# Tuning a nanobody against an RWD domain-containing protein

The starting design was a 113-residue nanobody, modelled against a helical surface of an RWD domain-containing protein from Protostomia.

Target sequence: MACLARLKEDIRVLETAFPRVHNRFQVLTATVDELTCRFIGRNGEKFDVQANITETYPQTAPIWFSDSEDASTLGIVGELANTKPEQFNILYQTKLLIEGYADSMI

Starting nanobody: EVQLVESGGGVVQPGGSLRLSCVASRITVSNRNMAWYRQTPGNQRDWLATIVPGGIEFYADSVKGRFTVSRDNAKNTVYLQMNSLRPEDTALYYCRDITRDYWGQGTLVTVSS

Modelled complex:
């Protein structure tokens, strides 16, 4: 499977699971080299995270970052540095983000 | 050609359980993003659950906690375990190979007292 075709399919899976009207986690933008996700806290607070996706996806991990100064958001993004090659795809990466966010921001 | 055959539908009382099966041919389900949808008359198909390579599962909020997607790689089969069924779960249920955008013919689930 070509890297681009795999990425486009994985994006489709995420967009189905997390549409823009989802109440806790949303995929805001998804292109072949960039993904933006939004966490929505219990009070309606919004925390955005972004990923740069390389041409060798999923052999190389996305590079996640956030412009948010929220310490919980930055901590969750930082935990992705501990992933293994089989977890580099965006489906695994977003699941880890969602689980980390749920654990810290309930 | 890819062929997906759903089975396991039937009539069940509210609160009951059913397990749907989707047997695939000409693809290997463990290498595919495989999904379950359902459709009621006059409506578009609603996404329910997806299982991806590596075994990660995604669920629509309406079924989270009640439905479980899984697979048996030896049988090349994807399952949907449906618990705590409600009358609003009555629908035609479809298995989908997202990679090829191919659908089965569906299996009917009726939840009725």
């Amino acid at each position: 499977m070509a890297c681009l075709a795999r990425l486009k399919e994985d994006i489709r899976v995420l967009e189905t699971a997390f549409p823009r009207v989802h109440n806790r986690f949303q995929v805001l933008t998804a292109t072949v080299d960039e993904l933006t996700c939004r966490f929505i806290g219990r009070n309606g607070e919004k925390f955005d995270v972004q990923a740069n996706i390389t041409e060798t996806y999923p052999q190389t991990a996305p590079i996640w970052f956030s412009d948010s100064e929220d310490a919980s958001t930055l901590g969750i993004v930082g935990e992705l540095a501990n992933t293994k090659p089989e977890q580099f795809n965006i489906l695994y990466q977003t699941k880890l983000l969602i689980e980390g966010y749920a654990d810290s921001m309930i | 050609e890819v062929q997906l055959v759903e089975s396991g539908g039937g009539v069940v009382q509210p609160g009951g359980s059913l397990r749907l099966s989707c047997v695939a041919s000409r693809i290997t389900v463990s290498n595919r993003n495989m999904a379950w949808y359902r459709q009621t008359p006059g409506n578009q198909r609603d996404w329910l659950a997806t299982i991806v390579p590596g075994g990660i599962e995604f669920y629509a909020d309406s079924v989270k906690g009640r439905f479980t997607v899984s697979r048996d790689n030896a049988k090349n089969t994807v399952y949907l375990q449906m618990n705590s069924l409600r009358p609003e779960d009555t629908a035609l249920y479809y298995c989908r190979d997202i990679t090829r955008d191919y659908w089965g013919q569906g299996t009917l689930v009726t939840v009725s007292s």

Residues are numbered sequentially along each chain, not by an antibody scheme. Every structure and outcome here was predicted, and none was measured.

The binder's Asn33, in CDR1, hydrogen-bonded to target Glu9 and Asp10 and touched Val13. From CDR3, Ile98 and Thr99 also met Glu9, while framework Trp47 lay against target Thr16 and Ala17. In CDR2, Phe58 rested on target Leu14, Ala17, Phe18 and Leu91, and Val52, Ile56 and Glu57 reached the helix carrying Leu91, Tyr92 and Lys95.

Each mutant was built on the best design so far, the incumbent, and compared with it.

## 1. V52S

The first mutation was V52S, and the predicted hold on the target was tighter. In CDR2, Val52 had leaned on target Leu91, which serine only grazed. The binder's Thr50 gained contact with Val13 and its Asn33 packed against Glu9, although Glu57 lost its backbone hydrogen bond to Lys95. The smaller side chain may have let its neighbours settle closer. This mutant became the incumbent.

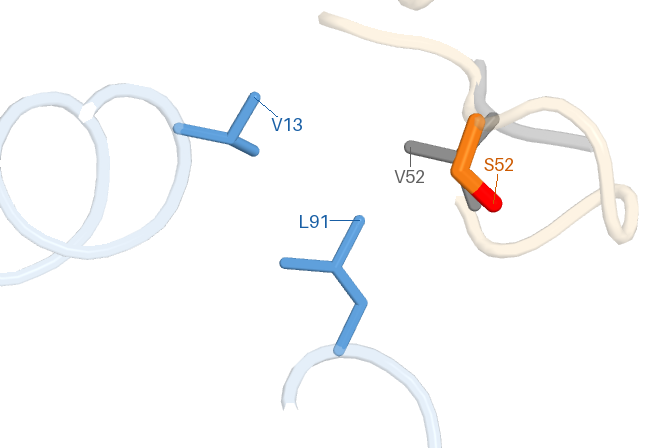
V52S beside target Val13 and Leu91, with the old side chain gray, the new one orange and target residues blue. Dashes in these pictures mark polar contacts in a single prediction; the text counts only contacts that most of the models share.

## 2. S52A, P53V and F58M

With S52A, P53V and F58M together, predicted binding got much worse. No reliable pose emerged. Among these CDR2 residues, Ser52 and Pro53 had only brushed the target, whereas Phe58 had covered Val13, Leu14, Ala17, Phe18 and Leu91. Losing that ring is a plausible cause, though it was not tested alone.

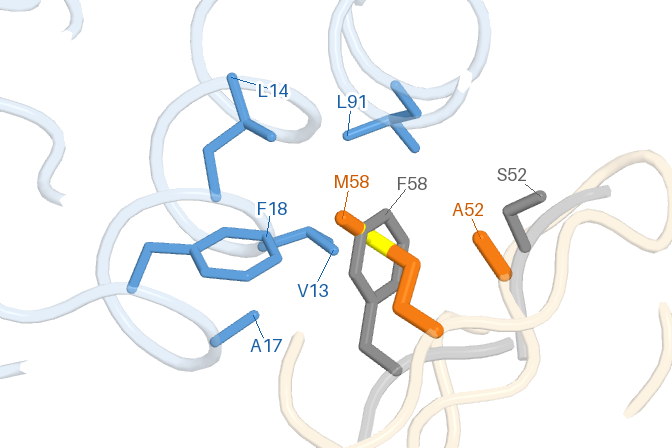
F58M and S52A with target Val13, Leu14, Ala17, Phe18 and Leu91.

## 3. N31W, F58M and T99H

After N31W, F58M and T99H, expected binding fell sharply. The binder could not be placed with confidence. Asn31 in CDR1 had made no lasting contact, while Thr99 in CDR3 had hydrogen-bonded to target Glu9. Flexible methionine may again have been a poor substitute for the flat ring at 58, but either of the bulky newcomers could also have interfered.

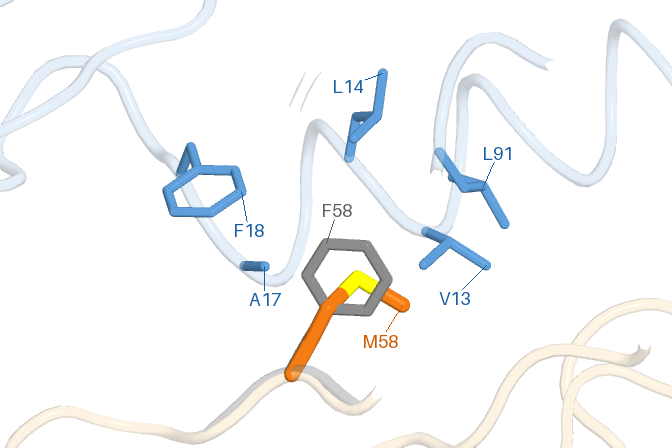
F58M laid onto the earlier pose, near target Val13, Leu14, Ala17, Phe18 and Leu91.

## 4. N31D, R32N and I56M

N31D, R32N and I56M made for a far worse predicted binder. Its position on the target became uncertain. The CDR1 mutations added a negative charge and removed a positive one near target Glu9, which Arg32 had skimmed. In CDR2, Ile56 had packed against Tyr92 and Lys95. Either the charge shift or disturbed packing could have been responsible.

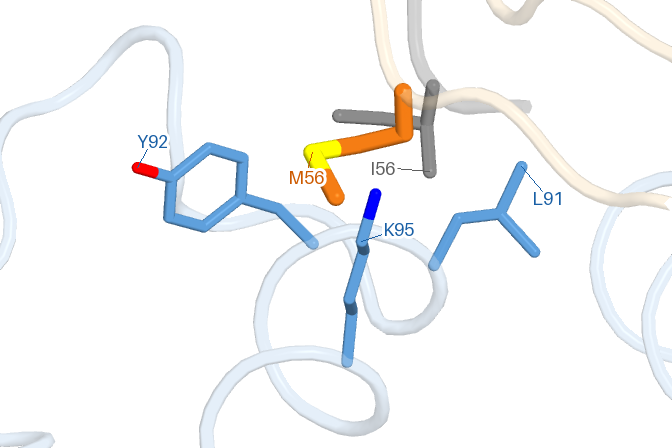
I56M beside target Leu91, Tyr92 and Lys95.

## 5. N33L, P53L and D101M

Between the incumbent and the N33L, P53L, D101M mutant, the prediction strongly favored the incumbent. The mutant had no convincing pose. Pro53 had lightly touched target Arg6, and Asp101 in CDR3 had no consistent contact. Asn33, however, had hydrogen-bonded to Glu9, which a leucine side chain cannot do, making it the likeliest suspect.

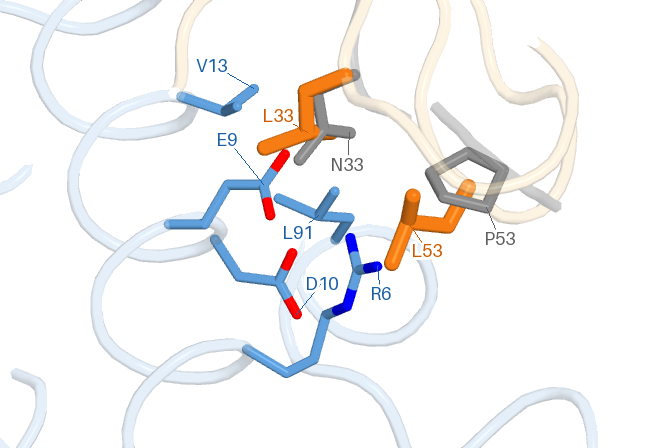
N33L and P53L laid onto the earlier pose, near target Arg6, Glu9, Asp10, Val13 and Leu91.

## 6. G54Y

Judged against the incumbent, G54Y improved predicted binding. Gly54 in CDR2 had offered the target no steady contact. Tyrosine hydrogen-bonded to Asp10 and packed against Asp10, Asn89 and Leu91, suiting a spot that mixes polar and greasy groups.

Elsewhere on the binder, Arg32 formed a salt bridge with Glu9, Ile56 reached Leu91, and Glu57 recovered its bond to Lys95. Thr99's hydrogen bond and Asn33's packing with Glu9 were lost. G54Y joined V52S in the incumbent.

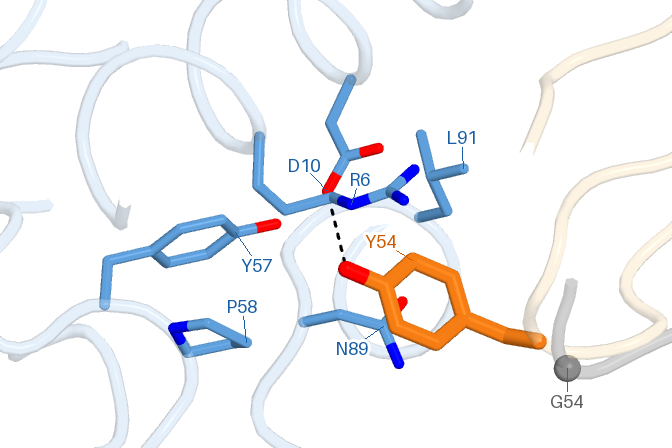
G54Y among target Arg6, Asp10, Tyr57, Pro58, Asn89 and Leu91.

## 7. N33D

Next came N33D, and the modelled grip was much looser. Asn33 had hydrogen-bonded to target Glu9 and touched Val13. The mutant adopted a different pose, with Asp33 forming a salt bridge to target Arg24. Aspartate is almost the same shape as asparagine, so repulsion from Glu9 and Asp10 probably disfavored the original site.

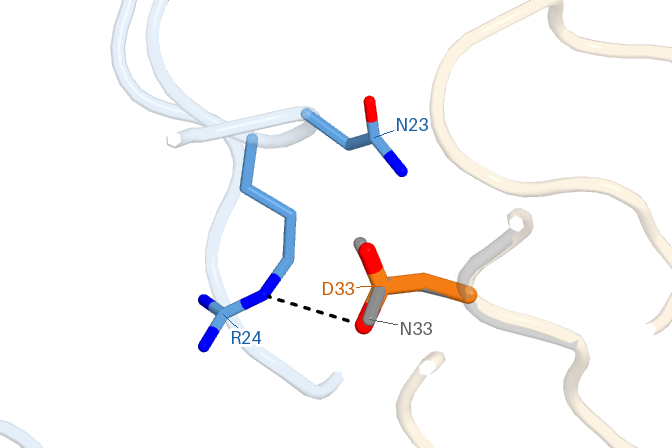
N33D near target Asn23 and Arg24, with the old binder laid onto the new pose.

## 8. P53G, I56R and I98Y

When it came to P53G, I56R and I98Y, computed binding got far worse. No trustworthy complex formed. Pro53 had rested on target Arg6, Ile56 on Leu91, Tyr92 and Lys95, and Ile98 on Arg12, Val13 and Thr16. A floppier CDR2, a positive charge beside Lys95 or a crowded CDR3 could each have contributed.

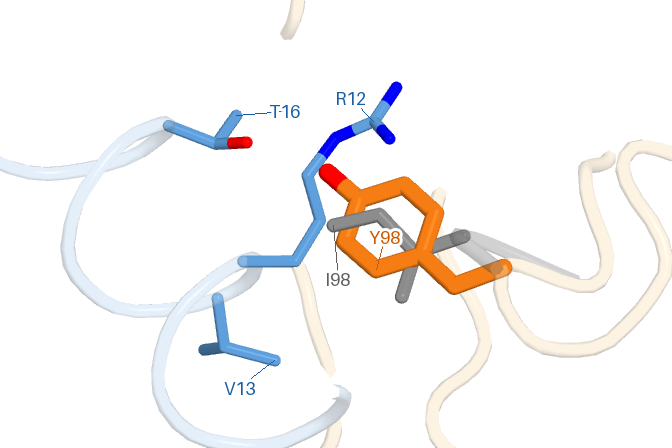
I98Y laid onto the earlier pose, beside target Arg12, Val13 and Thr16.

## 9. F58Y

Predicted binding after F58Y was greatly reduced. The new ring kept target Val13, Ala17, Phe18 and Leu91 but lost Leu14 and Lys95. The binder's Arg32 salt bridge and Glu57 backbone bond also went, and new CDR3 hydrogen bonds to Arg12 and Glu9 did not compensate. The added hydroxyl probably fitted badly in this hydrophobic patch, where burying a polar group is costly.

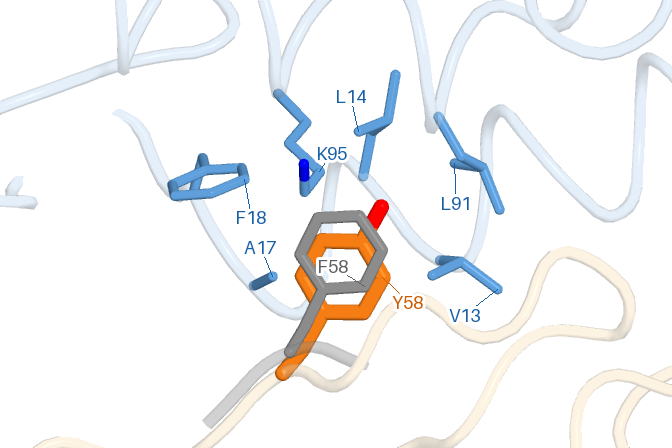
F58Y against target Val13, Leu14, Ala17, Phe18, Leu91 and Lys95.

## 10. N33K

N33K produced a much poorer binder in the prediction. Asn33's contacts with target Glu9 and Val13 gave way to an unresolved pose. A positive charge might seem suited to this acidic stretch, but lysine is much longer than asparagine and may not have fitted so close to the helix.

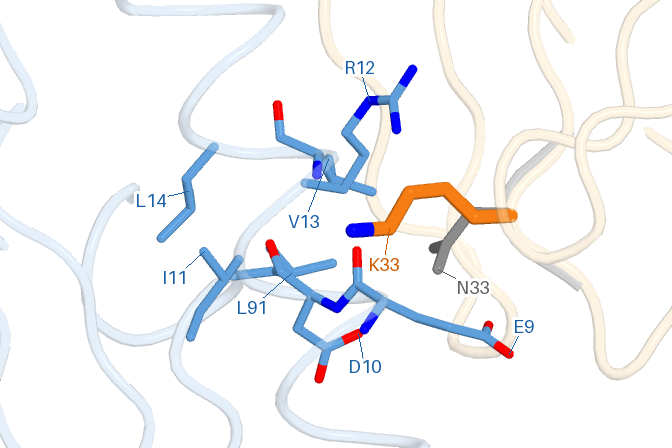
N33K laid onto the earlier pose, near target Glu9, Asp10, Arg12, Val13 and Leu91.

## 11. N33F

Of the incumbent and the N33F mutant, the better predicted binder was the incumbent, by a wide margin. The mutant found no dependable placement. Phenylalanine added bulk beside target Val13 and could not replace the side-chain hydrogen bond to Glu9. Together with the aspartate and lysine results, this suggested a need for something compact, polar and neutral.

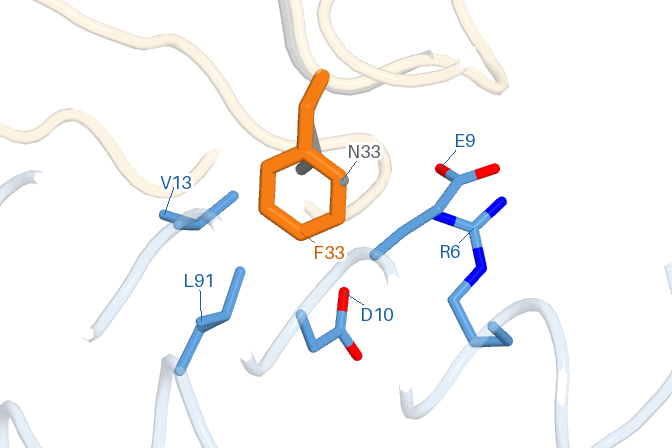
N33F laid onto the earlier pose, near target Arg6, Glu9, Asp10, Val13 and Leu91.

## 12. S52M

Relative to the incumbent, S52M markedly diminished expected binding. Ser52 had only just reached target Leu91, and with methionine there was no credible pose. Since serine had also beaten valine, this position probably had little room for a larger hydrophobic group.

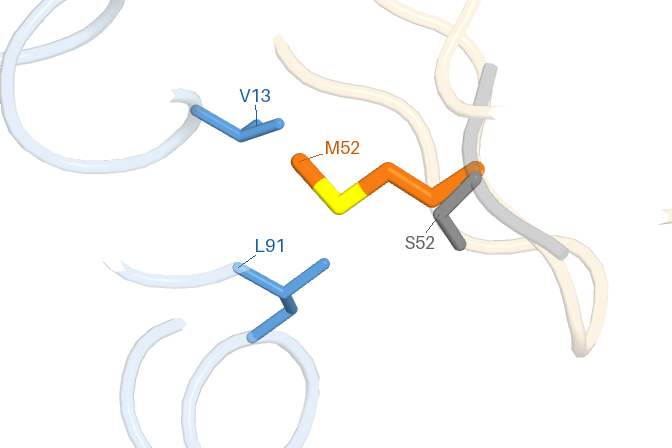
S52M beside target Val13 and Leu91.

## 13. Y54F

The mutation was Y54F, and the computed hold became far looser. Without the hydroxyl, the ring lost its hydrogen bond to target Asp10 and its packing on Asp10 and Leu91, keeping only Asn89. The binder's Arg32 also let go of Glu9, and Ile98 of Thr16. The hydroxyl appeared to anchor the ring where it could pack well.

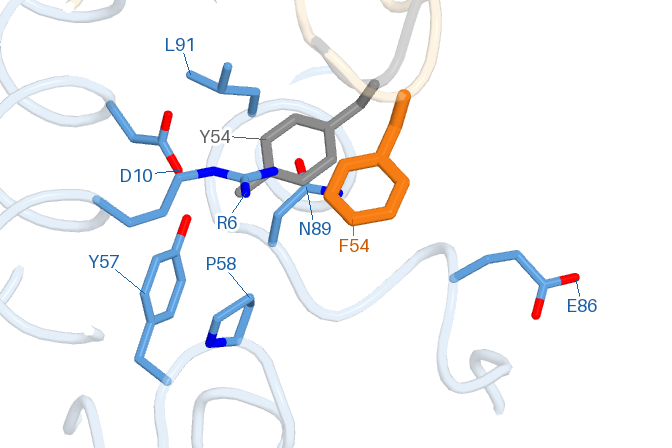
Y54F among target Arg6, Asp10, Tyr57, Pro58, Asn89 and Leu91.

## 14. R32A

With R32A, predicted binding got worse. Arg32 in CDR1 had formed a salt bridge with target Glu9, whereas alanine made no stable contact. The binder also lost Asn31's backbone bond to Arg6 and Ile98's packing on Val13 and Thr16, though Tyr54 picked up Pro58. Arginine likely helped seat the loops against this acidic part of the helix.

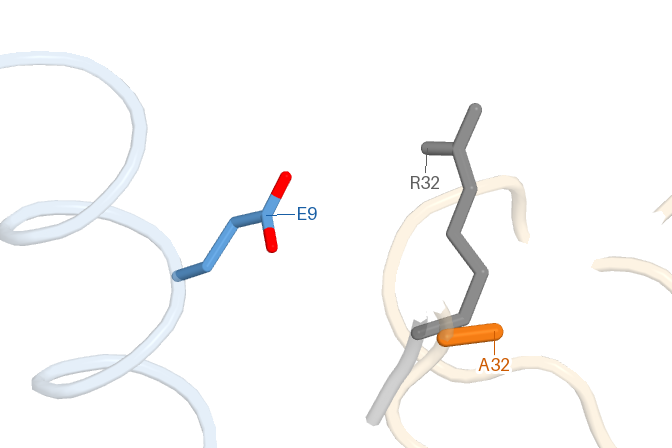
R32A near target Glu9.

## 15. P53V, I98L and T99M

Following P53V, I98L and T99M, modelled binding improved. Val53 kept proline's contact with target Arg6. In CDR3, Leu98 retained Val13 and traded packing on Arg12 and Thr16 for a backbone hydrogen bond to Arg12. Met99 touched Arg12 as well as Glu9, perhaps because its longer chain could lie along their aliphatic stems. The binder's Asn33 shifted its hydrogen bond to the backbone of Glu9.

The gain could not be assigned to any one mutation, and all three were carried forward.

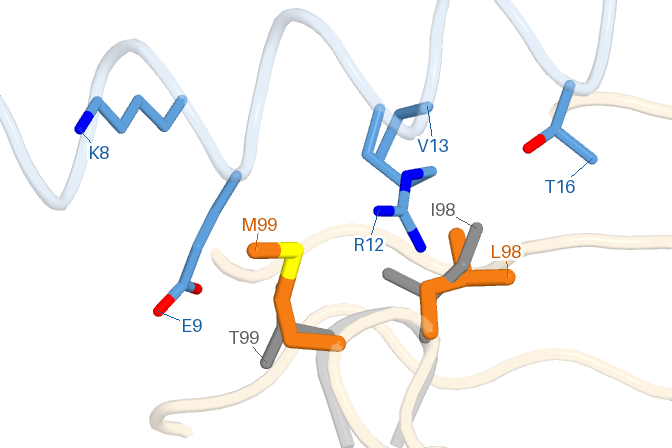
I98L and T99M with target Lys8, Glu9, Arg12, Val13 and Thr16.

## 16. S52F, F58H and L98T

S52F, F58H and L98T made for a far weaker predicted binder. No well-defined pose remained. The mutant put a large ring at 52, beside target Leu91, and a polar one at 58, against the hydrophobic patch. It also shortened Leu98, which had packed against Val13. The first two echoed earlier unfavorable mutations, but their effects could not be separated.

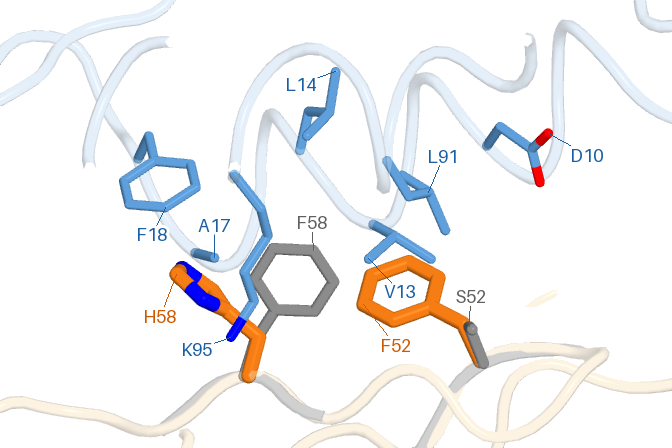
F58H and S52F laid onto the earlier pose, near target Asp10, Val13, Leu14, Ala17, Phe18 and Leu91.

## 17. Y54I, I56G and F58T

Between the incumbent and the Y54I, I56G, F58T mutant, the incumbent was predicted to bind far better. The mutant could not be docked convincingly. All three original side chains had touched target Leu91, and Tyr54 had also bonded to Asp10. Shrinking them together presumably stripped away too much of CDR2's binding surface.

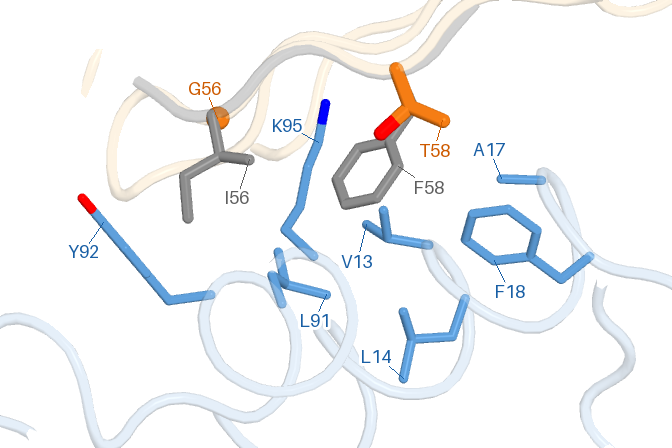
F58T and I56G laid onto the earlier pose, near target Val13, Leu14, Ala17, Phe18, Leu91, Tyr92 and Lys95.

## 18. Y54L

Compared with the incumbent, Y54L greatly reduced predicted binding. Like phenylalanine, leucine kept target Asn89 but lost Asp10 and Leu91, and the binder's Arg32 salt bridge disappeared. Hydrophobic bulk alone seemed unable to replace tyrosine's reach and hydrogen bond.

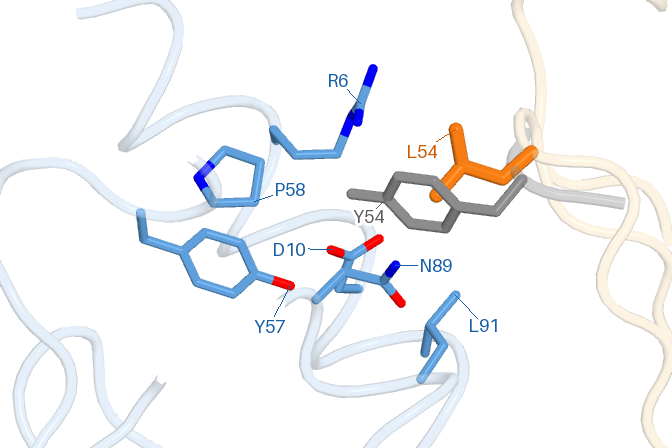
Y54L among target Arg6, Asp10, Tyr57, Pro58, Asn89 and Leu91.

## 19. M99Y

The mutation was M99Y, and the predicted hold was neither appreciably tighter nor looser. Met99 had packed against target Glu9 and Arg12, while tyrosine met Lys8 and Glu9. The binder's Leu98 gained packing on Arg12, and Arg32 lost its salt bridge. These exchanges may have roughly cancelled, and the incumbent stayed.

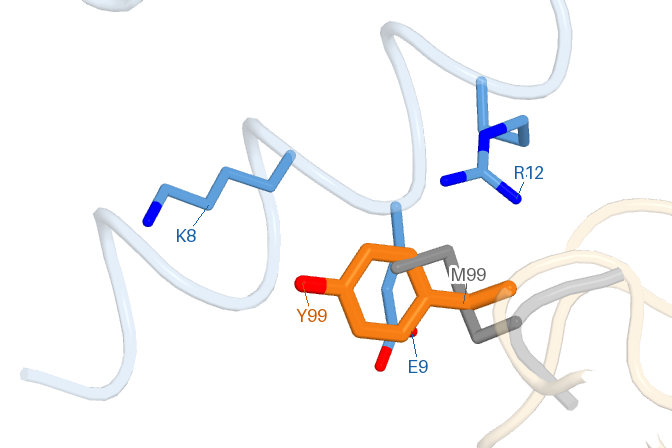
M99Y beside target Lys8, Glu9 and Arg12.

## The resulting design

The best design was mutant 15, carrying V52S, P53V, G54Y, I98L and T99M. It was predicted to bind far better than the start, with a confidently modelled interface.

Final nanobody: EVQLVESGGGVVQPGGSLRLSCVASRITVSNRNMAWYRQTPGNQRDWLATISVYGIEFYADSVKGRFTVSRDNAKNTVYLQMNSLRPEDTALYYCRDLMRDYWGQGTLVTVSS

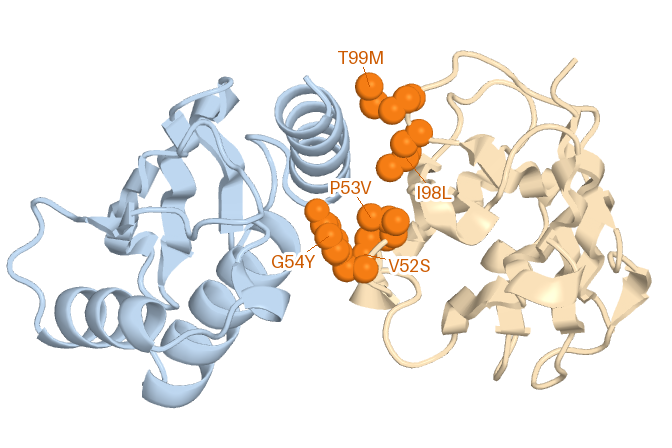
The whole final complex, with the target pale blue, the binder pale orange and side chains that differ from the start as orange spheres.

## What this target wants

The predictions favored a hydrophobic centre with well-placed polar groups beside it. Binder position 58 did best as phenylalanine, covering target Val13, Leu14, Ala17, Phe18 and Leu91. Position 54 favored tyrosine, whose hydroxyl could reach Asp10. Near Glu9, the models preferred compact, neutral asparagine at 33 and arginine over alanine at 32, while position 52 did best as a small serine.

Around that centre, Trp47 lay against target Thr16 and Ala17, and Ile56 against Leu91, Tyr92 and Lys95, though neither was mutated alone. Val53, Leu98 and Met99 were favored as a set, and position 99 tolerated tyrosine too.

The predictions argued against charge or bulk at 33, a large side chain at 52, a purely hydrophobic one at 54, and an added hydroxyl at 58.